Substitutions in a minibinder against a bacterial histidine triad protein

The target is a bacterial histidine triad (HIT) protein: MDRSEHCAICALHANVERLRDLEIWRNRHWLLRHHPHPSPLLGWCLLDARRHLAGAIDFLDDEADEWGSIVQQASKLVKTVTGCDRVYAIAFGEGARHLHLHLIPRFQADQRSAAWSVADLYRDVEAGREQPVPFESVEEFLAAARLQSQEGFIN

The starting minibinder is: GEARRKALQRQLVRVIGRLDVLIKRSRESGIPEWDIVADQLEPLLGRAEDAIHASWANGREATDREVERQIATAEEALGIHVPALDRALQ

The two are predicted to dock like this:
Amino acid sequence: MDRSEHCAICALHANVERLRDLEIWRNRHWLLRHHPHPSPLLGWCLLDARRHLAGAIDFLDDEADEWGSIVQQASKLVKTVTGCDRVYAIAFGEGARHLHLHLIPRFQADQRSAAWSVADLYRDVEAGREQPVPFESVEEFLAAARLQSQEGFIN
Amino acid sequence: GEARRKALQRQLVRVIGRLDVLIKRSRESGIPEWDIVADQLEPLLGRAEDAIHASWANGREATDREVERQIATAEEALGIHVPALDRALQ
Repeated sequence: MDRSEHCAICALHANVERLRDLEIWRNRHWLLRHHPHPSPLLGWCLLDARRHLAGAIDFLDDEADEWGSIVQQASKLVKTVTGCDRVYAIAFGEGARHLHLHLIPRFQADQRSAAWSVADLYRDVEAGREQPVPFESVEEFLAAARLQSQEGFIN
Repeated sequence: GEARRKALQRQLVRVIGRLDVLIKRSRESGIPEWDIVADQLEPLLGRAEDAIHASWANGREATDREVERQIATAEEALGIHVPALDRALQ
């Protein structure tokens, strides 16, 4: 069942103005973007399927063939641009039913980026209890990430 | 070696992003002096971009030295102009 007309991610992908402030890279099947404002952590990115699909069980053959490579390439991009120690890759299943893989940079020196803490950071920023990443920092990240995406990504 | 080249490449990509935003902020400031600063920074951004593309295409000692030079130049410009623009916009 296609639910794209009620999907926040499909709506985002159709909004050229909003994507101009978030998108790092796309190809035929995938779109890589920074987390929108209020952003809980600089370099917290999302890798979306462009087609409205819920998860890997729904992949077309082309999508399945690219998945491992695109996750690796997007994770490498996040690690490279942020300088983080590792990248967490998490697909949440209970929110939006449109596949969006969270790519979250983990910094050993920043406890808020630890696996057990990052969900709290997300909630606190969304509720206004913590400061979001400044717009300028996200803009600088996007410029660097867009440049970095010219190296090594499949098209 | 290879690890050092990759670290230099990462550093240059990050300072290019910062330069790009500084130029945008300068032009969007509405302050004529900052349009002039933006004009002076554009060739610097272009040279830094040329350096990163050359390093990705064919990394060698000469391109590593050029990347280092562009990082130093970019960091100097950022260190001067970012705080000055922040003060001008207060």

All structures and binding outcomes here are computed predictions, and none comes from a laboratory measurement.

The binder's Ile16, in its first helix, rests against target Leu147. Is a variant with valine in place of Ile16 predicted to bind better than the starting design, worse, or the same? Worse. No reliable bound arrangement emerges, so the start remains the parent, the design on which the next variant is built. Valine is one carbon smaller and may fall short of the leucine.

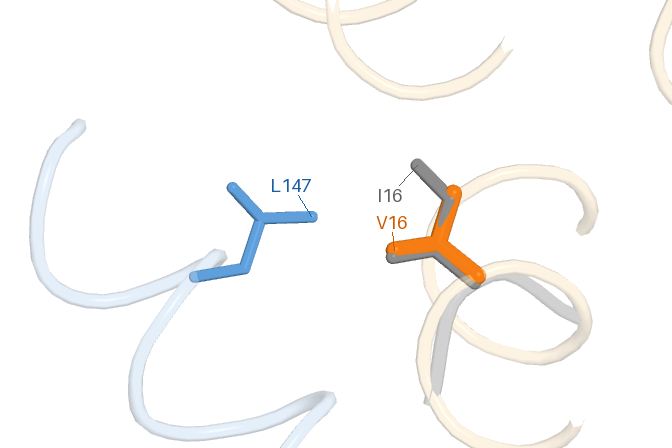
Valine in place of Ile16 near target Leu147, with the old side chain gray, the new one orange and target residues blue. In every panel, a dashed line is a polar contact in that particular model; the text counts only contacts that most of the models share.

In the binder's second helix, His53 hydrogen-bonds to target Gln150. Does predicted binding rise with glutamine in place of His53? No, it falls. The variant cannot be placed on the target with confidence. Glutamine also forms hydrogen bonds, so the shape or rigidity of the histidine ring may matter.

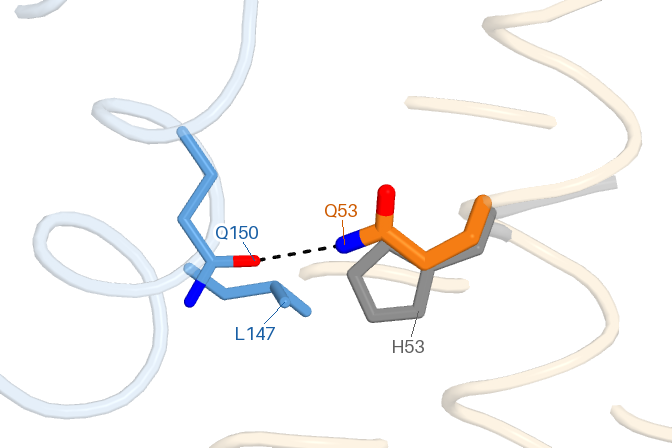
Glutamine in place of His53, with target Leu147 and Gln150.

Arg18, in the binder's first helix, lies against target Glu140. Would histidine in place of Arg18 be a gain or a loss? A predicted loss. The binder's position becomes uncertain. Histidine, shorter and mostly uncharged, probably suits this acidic neighbor less well.

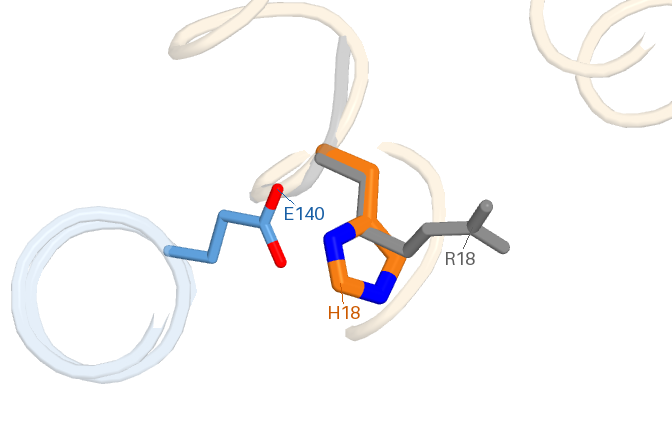
Histidine in place of Arg18, with target Glu140.

Asp86, in the binder's third helix, has no lasting contact with the target. Which way, if any, does computed binding move with histidine in place of Asp86? Upward, and this variant becomes the parent. His86 has no lasting contact either, but binder Arg14 gains a hydrogen bond to the backbone of target Val81, and binder Arg25 a salt bridge with target Glu139. The effect seems indirect, and the contacts do not explain how it arises.

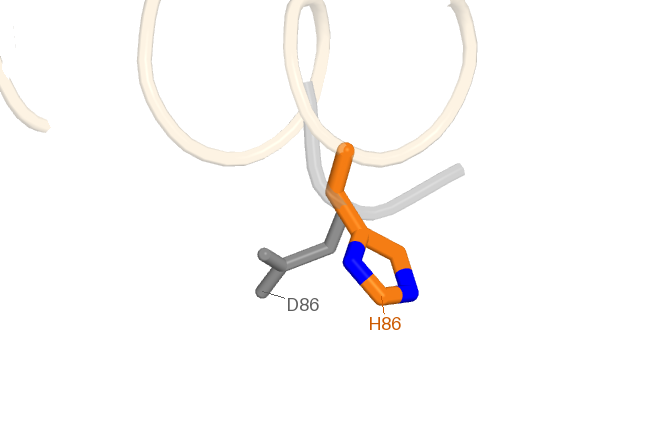
Histidine in place of Asp86, with no target residue near enough to draw.

Binder Ile16 touches target Leu147, while Trp56, in the binder's second helix, lies against target Leu147, Gln148 and Glu151. What is the likely effect of threonine in place of Ile16 together with tyrosine in place of Trp56? A large loss in predicted binding. No dependable complex is modelled. Both substitutions remove nonpolar surface near the leucine, a plausible cause, though their shares cannot be separated.

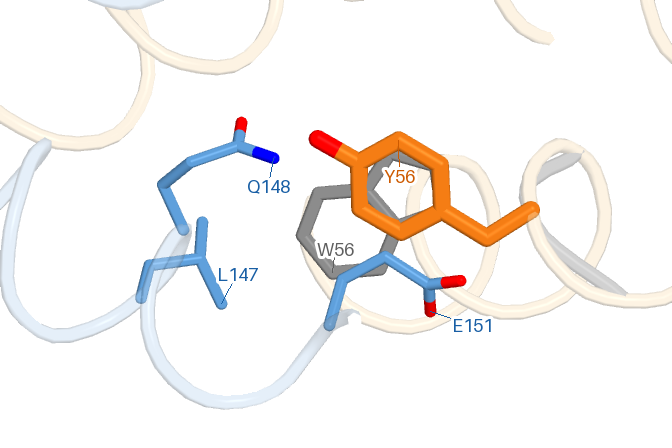
Tyrosine in place of Trp56, with target Leu147, Gln148 and Glu151.

In the parent's first helix, Arg14 hydrogen-bonds to the backbone of target Val81. Is lysine in place of Arg14 better, worse or the same for predicted binding? Worse. Lysine only grazes that valine. The charge is unchanged, so arginine's reach and hydrogen-bonding head are probably what count.

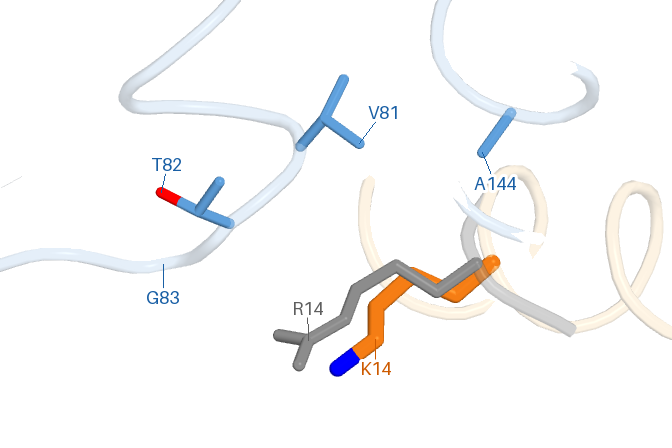
Lysine in place of Arg14, with target Val81, Thr82, Gly83 and Ala144.

Further along that helix, binder Arg25 leans on target Glu136 and pairs with target Glu139. Does computed binding rise with phenylalanine in place of Arg25? No, it falls steeply. The variant finds no clear position on the target. An uncharged ring cannot form a salt bridge and is likely a poor match for the glutamates.

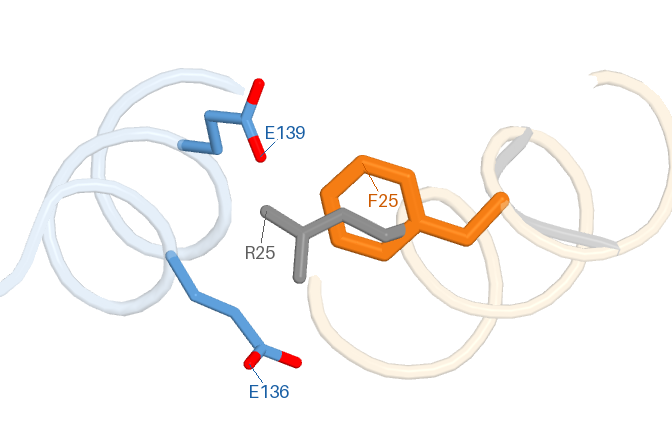
Phenylalanine in place of Arg25, with target Glu136 and Glu139.

Gly17, in the binder's first helix, just brushes target Glu140, Ala143 and Ala144. Would valine in place of Gly17 be a gain or a loss? A large predicted loss. With no trustworthy complex to inspect, the likeliest reason is crowding: glycine may allow a close approach that a branched side chain blocks.

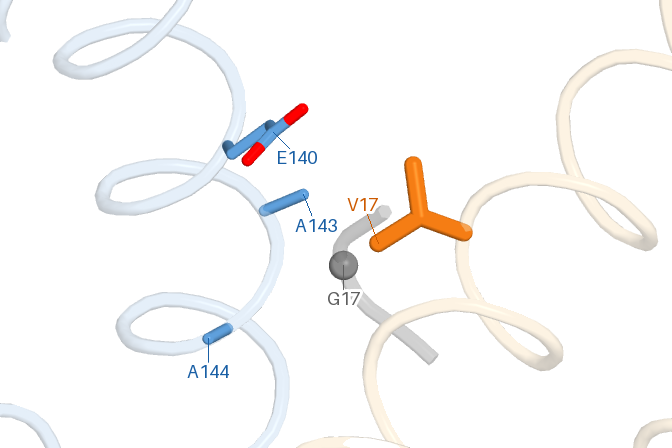
Valine in place of Gly17, with target Glu140, Ala143 and Ala144.

Binder Trp56 spans target Leu147, Gln148 and Glu151. In which direction, if any, does arginine in place of Trp56 move modelled binding? Sharply downward. The new contacts cannot be read reliably. Arginine could in principle pair with the glutamate, but that apparently does not make up for losing a broad aromatic face.

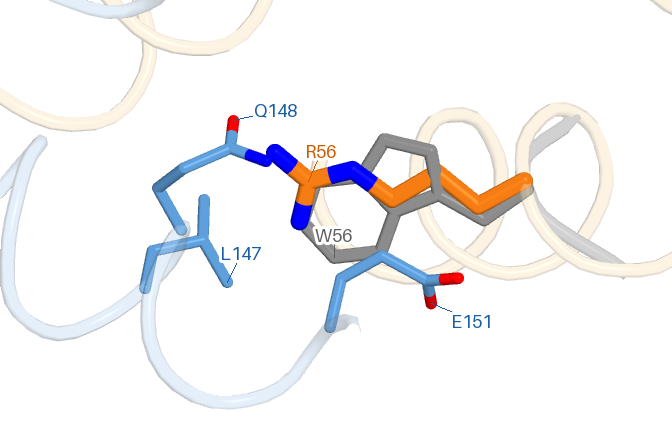
Arginine in place of Trp56, with target Leu147, Gln148 and Glu151.

Binder Gly17 skims target Glu140, Ala143 and Ala144, and binder Arg25 meets target Glu136 and Glu139. What is the likely effect of histidine in place of Gly17 plus lysine in place of Arg25? A large drop in expected binding. The binder has no settled placement. A bulky ring at position 17 fits the crowding suggested by valine, but lysine's shorter reach could also contribute.

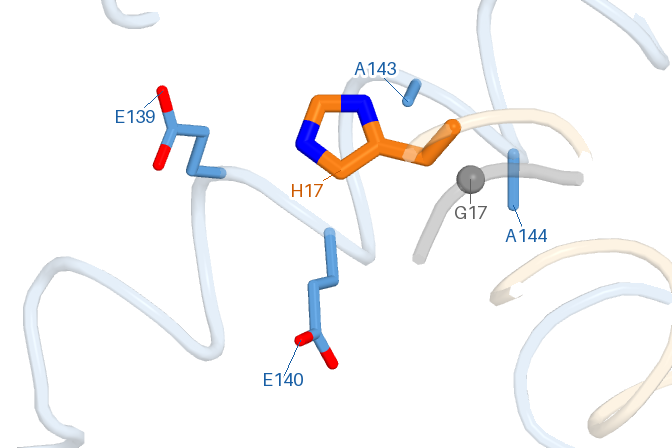
Histidine in place of Gly17, with target Glu139, Glu140, Ala143 and Ala144.

Binder Arg18 still sits against target Glu140. Is a variant with threonine in place of Arg18 predicted to be better than the parent, worse, or the same? Far worse. No convincing bound structure results. Threonine, like histidine, lacks arginine's length and steady positive charge, and either could matter here.

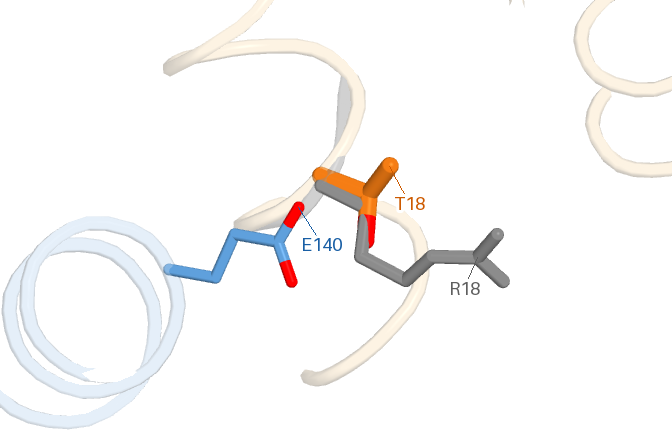
Threonine in place of Arg18, with target Glu140.

Val21, in the binder's first helix, nestles against target Glu139 and Glu140. Does predicted binding rise with arginine in place of Val21? No, it falls a long way. How the variant would sit is unclear. Despite the attractive charges, the space probably suits a compact side chain lying along the glutamates' carbon stems.

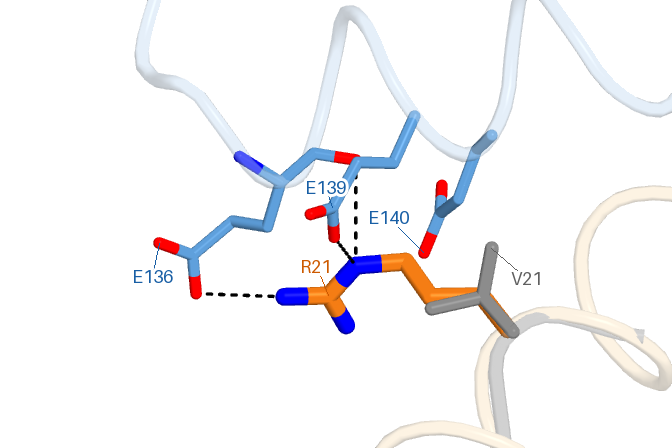
Arginine in place of Val21, with target Glu136, Glu139 and Glu140.

Asp20, in the binder's first helix, touches target Ala143, while Arg60, in a binder loop, has no consistent target contact. Would isoleucine in place of Asp20 with serine in place of Arg60 be a gain or a loss? A large predicted gain, and both substitutions pass into the parent. Ile20 meets the same alanine, and Ser60 remains without a regular partner. Binder Arg25 loses its salt bridge with target Glu139, and binder Ile52 its contact with target Leu147. Isoleucine plausibly suits the alanine's methyl group better, and removes a negative charge near an acidic patch, but neither substitution is tested alone.

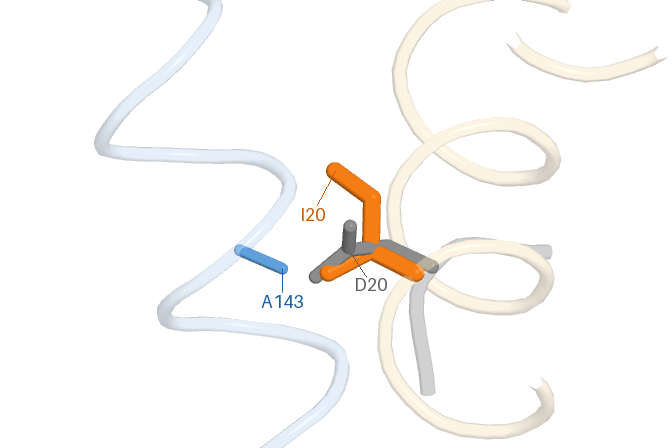
Isoleucine in place of Asp20, with target Ala143.

Val15, in the binder's first helix, makes no sustained contact with the target. Which way, if any, does leucine in place of Val15 shift computed binding? Neither way to speak of, so the parent keeps valine. Leucine also stays out of the interface, which may explain the result. Hydrogen bonds appear from binder Arg14 to the backbone of target Thr82 and from binder Trp56 to target Glu151, without evident benefit.

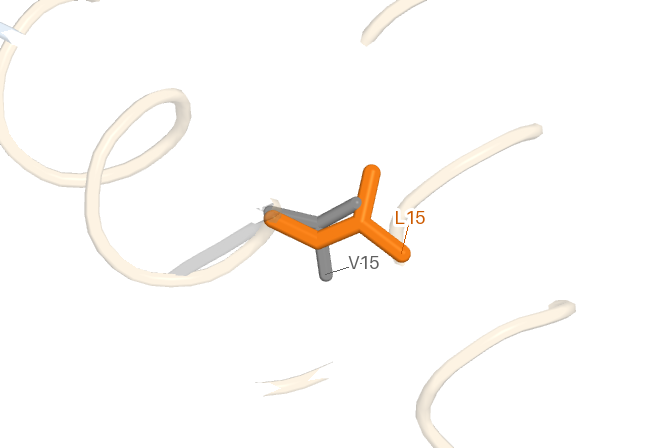
Leucine in place of Val15, with no target residue near enough to draw.

Arg10, in the binder's first helix, presses on target Thr80. What is the likely effect of alanine in place of Arg10? A gain in predicted binding, and the substitution is kept. Alanine hardly reaches the threonine, but binder Arg14 now hydrogen-bonds to the backbone of target Thr80 and rests on target Val81, while binder Arg25 settles against target Glu136. Trimming one arginine may give Arg14, a helical turn away, more room or less charge repulsion.

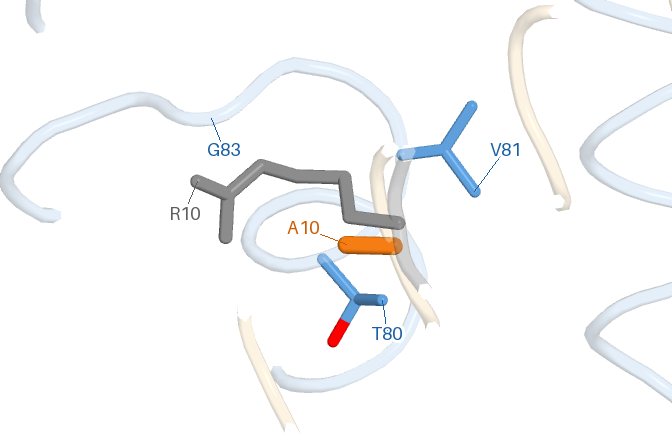
Alanine in place of Arg10, with target Thr80, Val81 and Gly83.

The best design overall carries Ala10, Ile20, Ser60 and His86, and is predicted to bind far better than the start, with a confidently modelled interface: GEARRKALQAQLVRVIGRLIVLIKRSRESGIPEWDIVADQLEPLLGRAEDAIHASWANGSEATDREVERQIATAEEALGIHVPALHRALQ

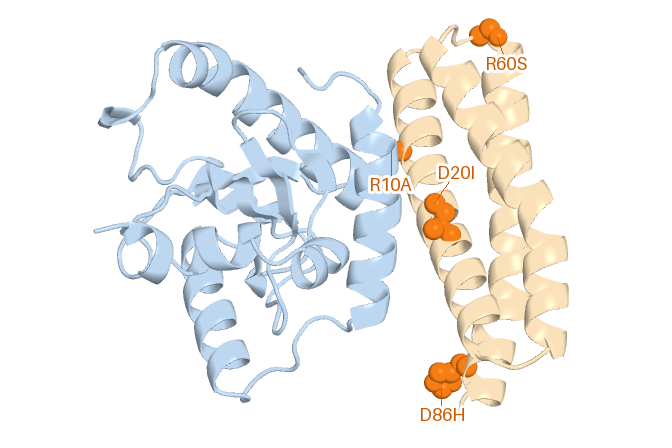
The whole final complex, with the target pale blue, the binder pale orange and side chains that differ from the start as orange spheres.

The predictions favor a binder that covers the target's helical patch of Ala143, Ala144 and Leu147 with nonpolar side chains. Binder Val13, Ile16, Ile52 and Trp56 surround the leucine in the final design, and binder Ile20 covers target Ala143. Beside these, the preferred binder residues are glycine at 17, compact valine at 21, and histidine at 53 to hydrogen-bond with target Gln150.

Around that center, the predictions favor long, positively charged side chains: binder Arg18 against target Glu140, binder Lys24 and Arg25 in salt bridges with target Glu139 and Glu136 respectively, and binder Arg14 reaching the backbone of target Thr80. Binder position 10 does better with alanine than arginine. Away from the interface, binder His86 helps for unclear reasons, and the benefit of Ile20 cannot be separated from that of Ser60.

The substitutions to avoid in the binder, by these predictions, are those that add bulk at 17, shorten Ile16, exchange His53 for glutamine, or give up the arginines at 14, 18 and 25. Arginine at 21 or 56 also fares badly, so a nearby target glutamate is not reason enough to add a positive charge.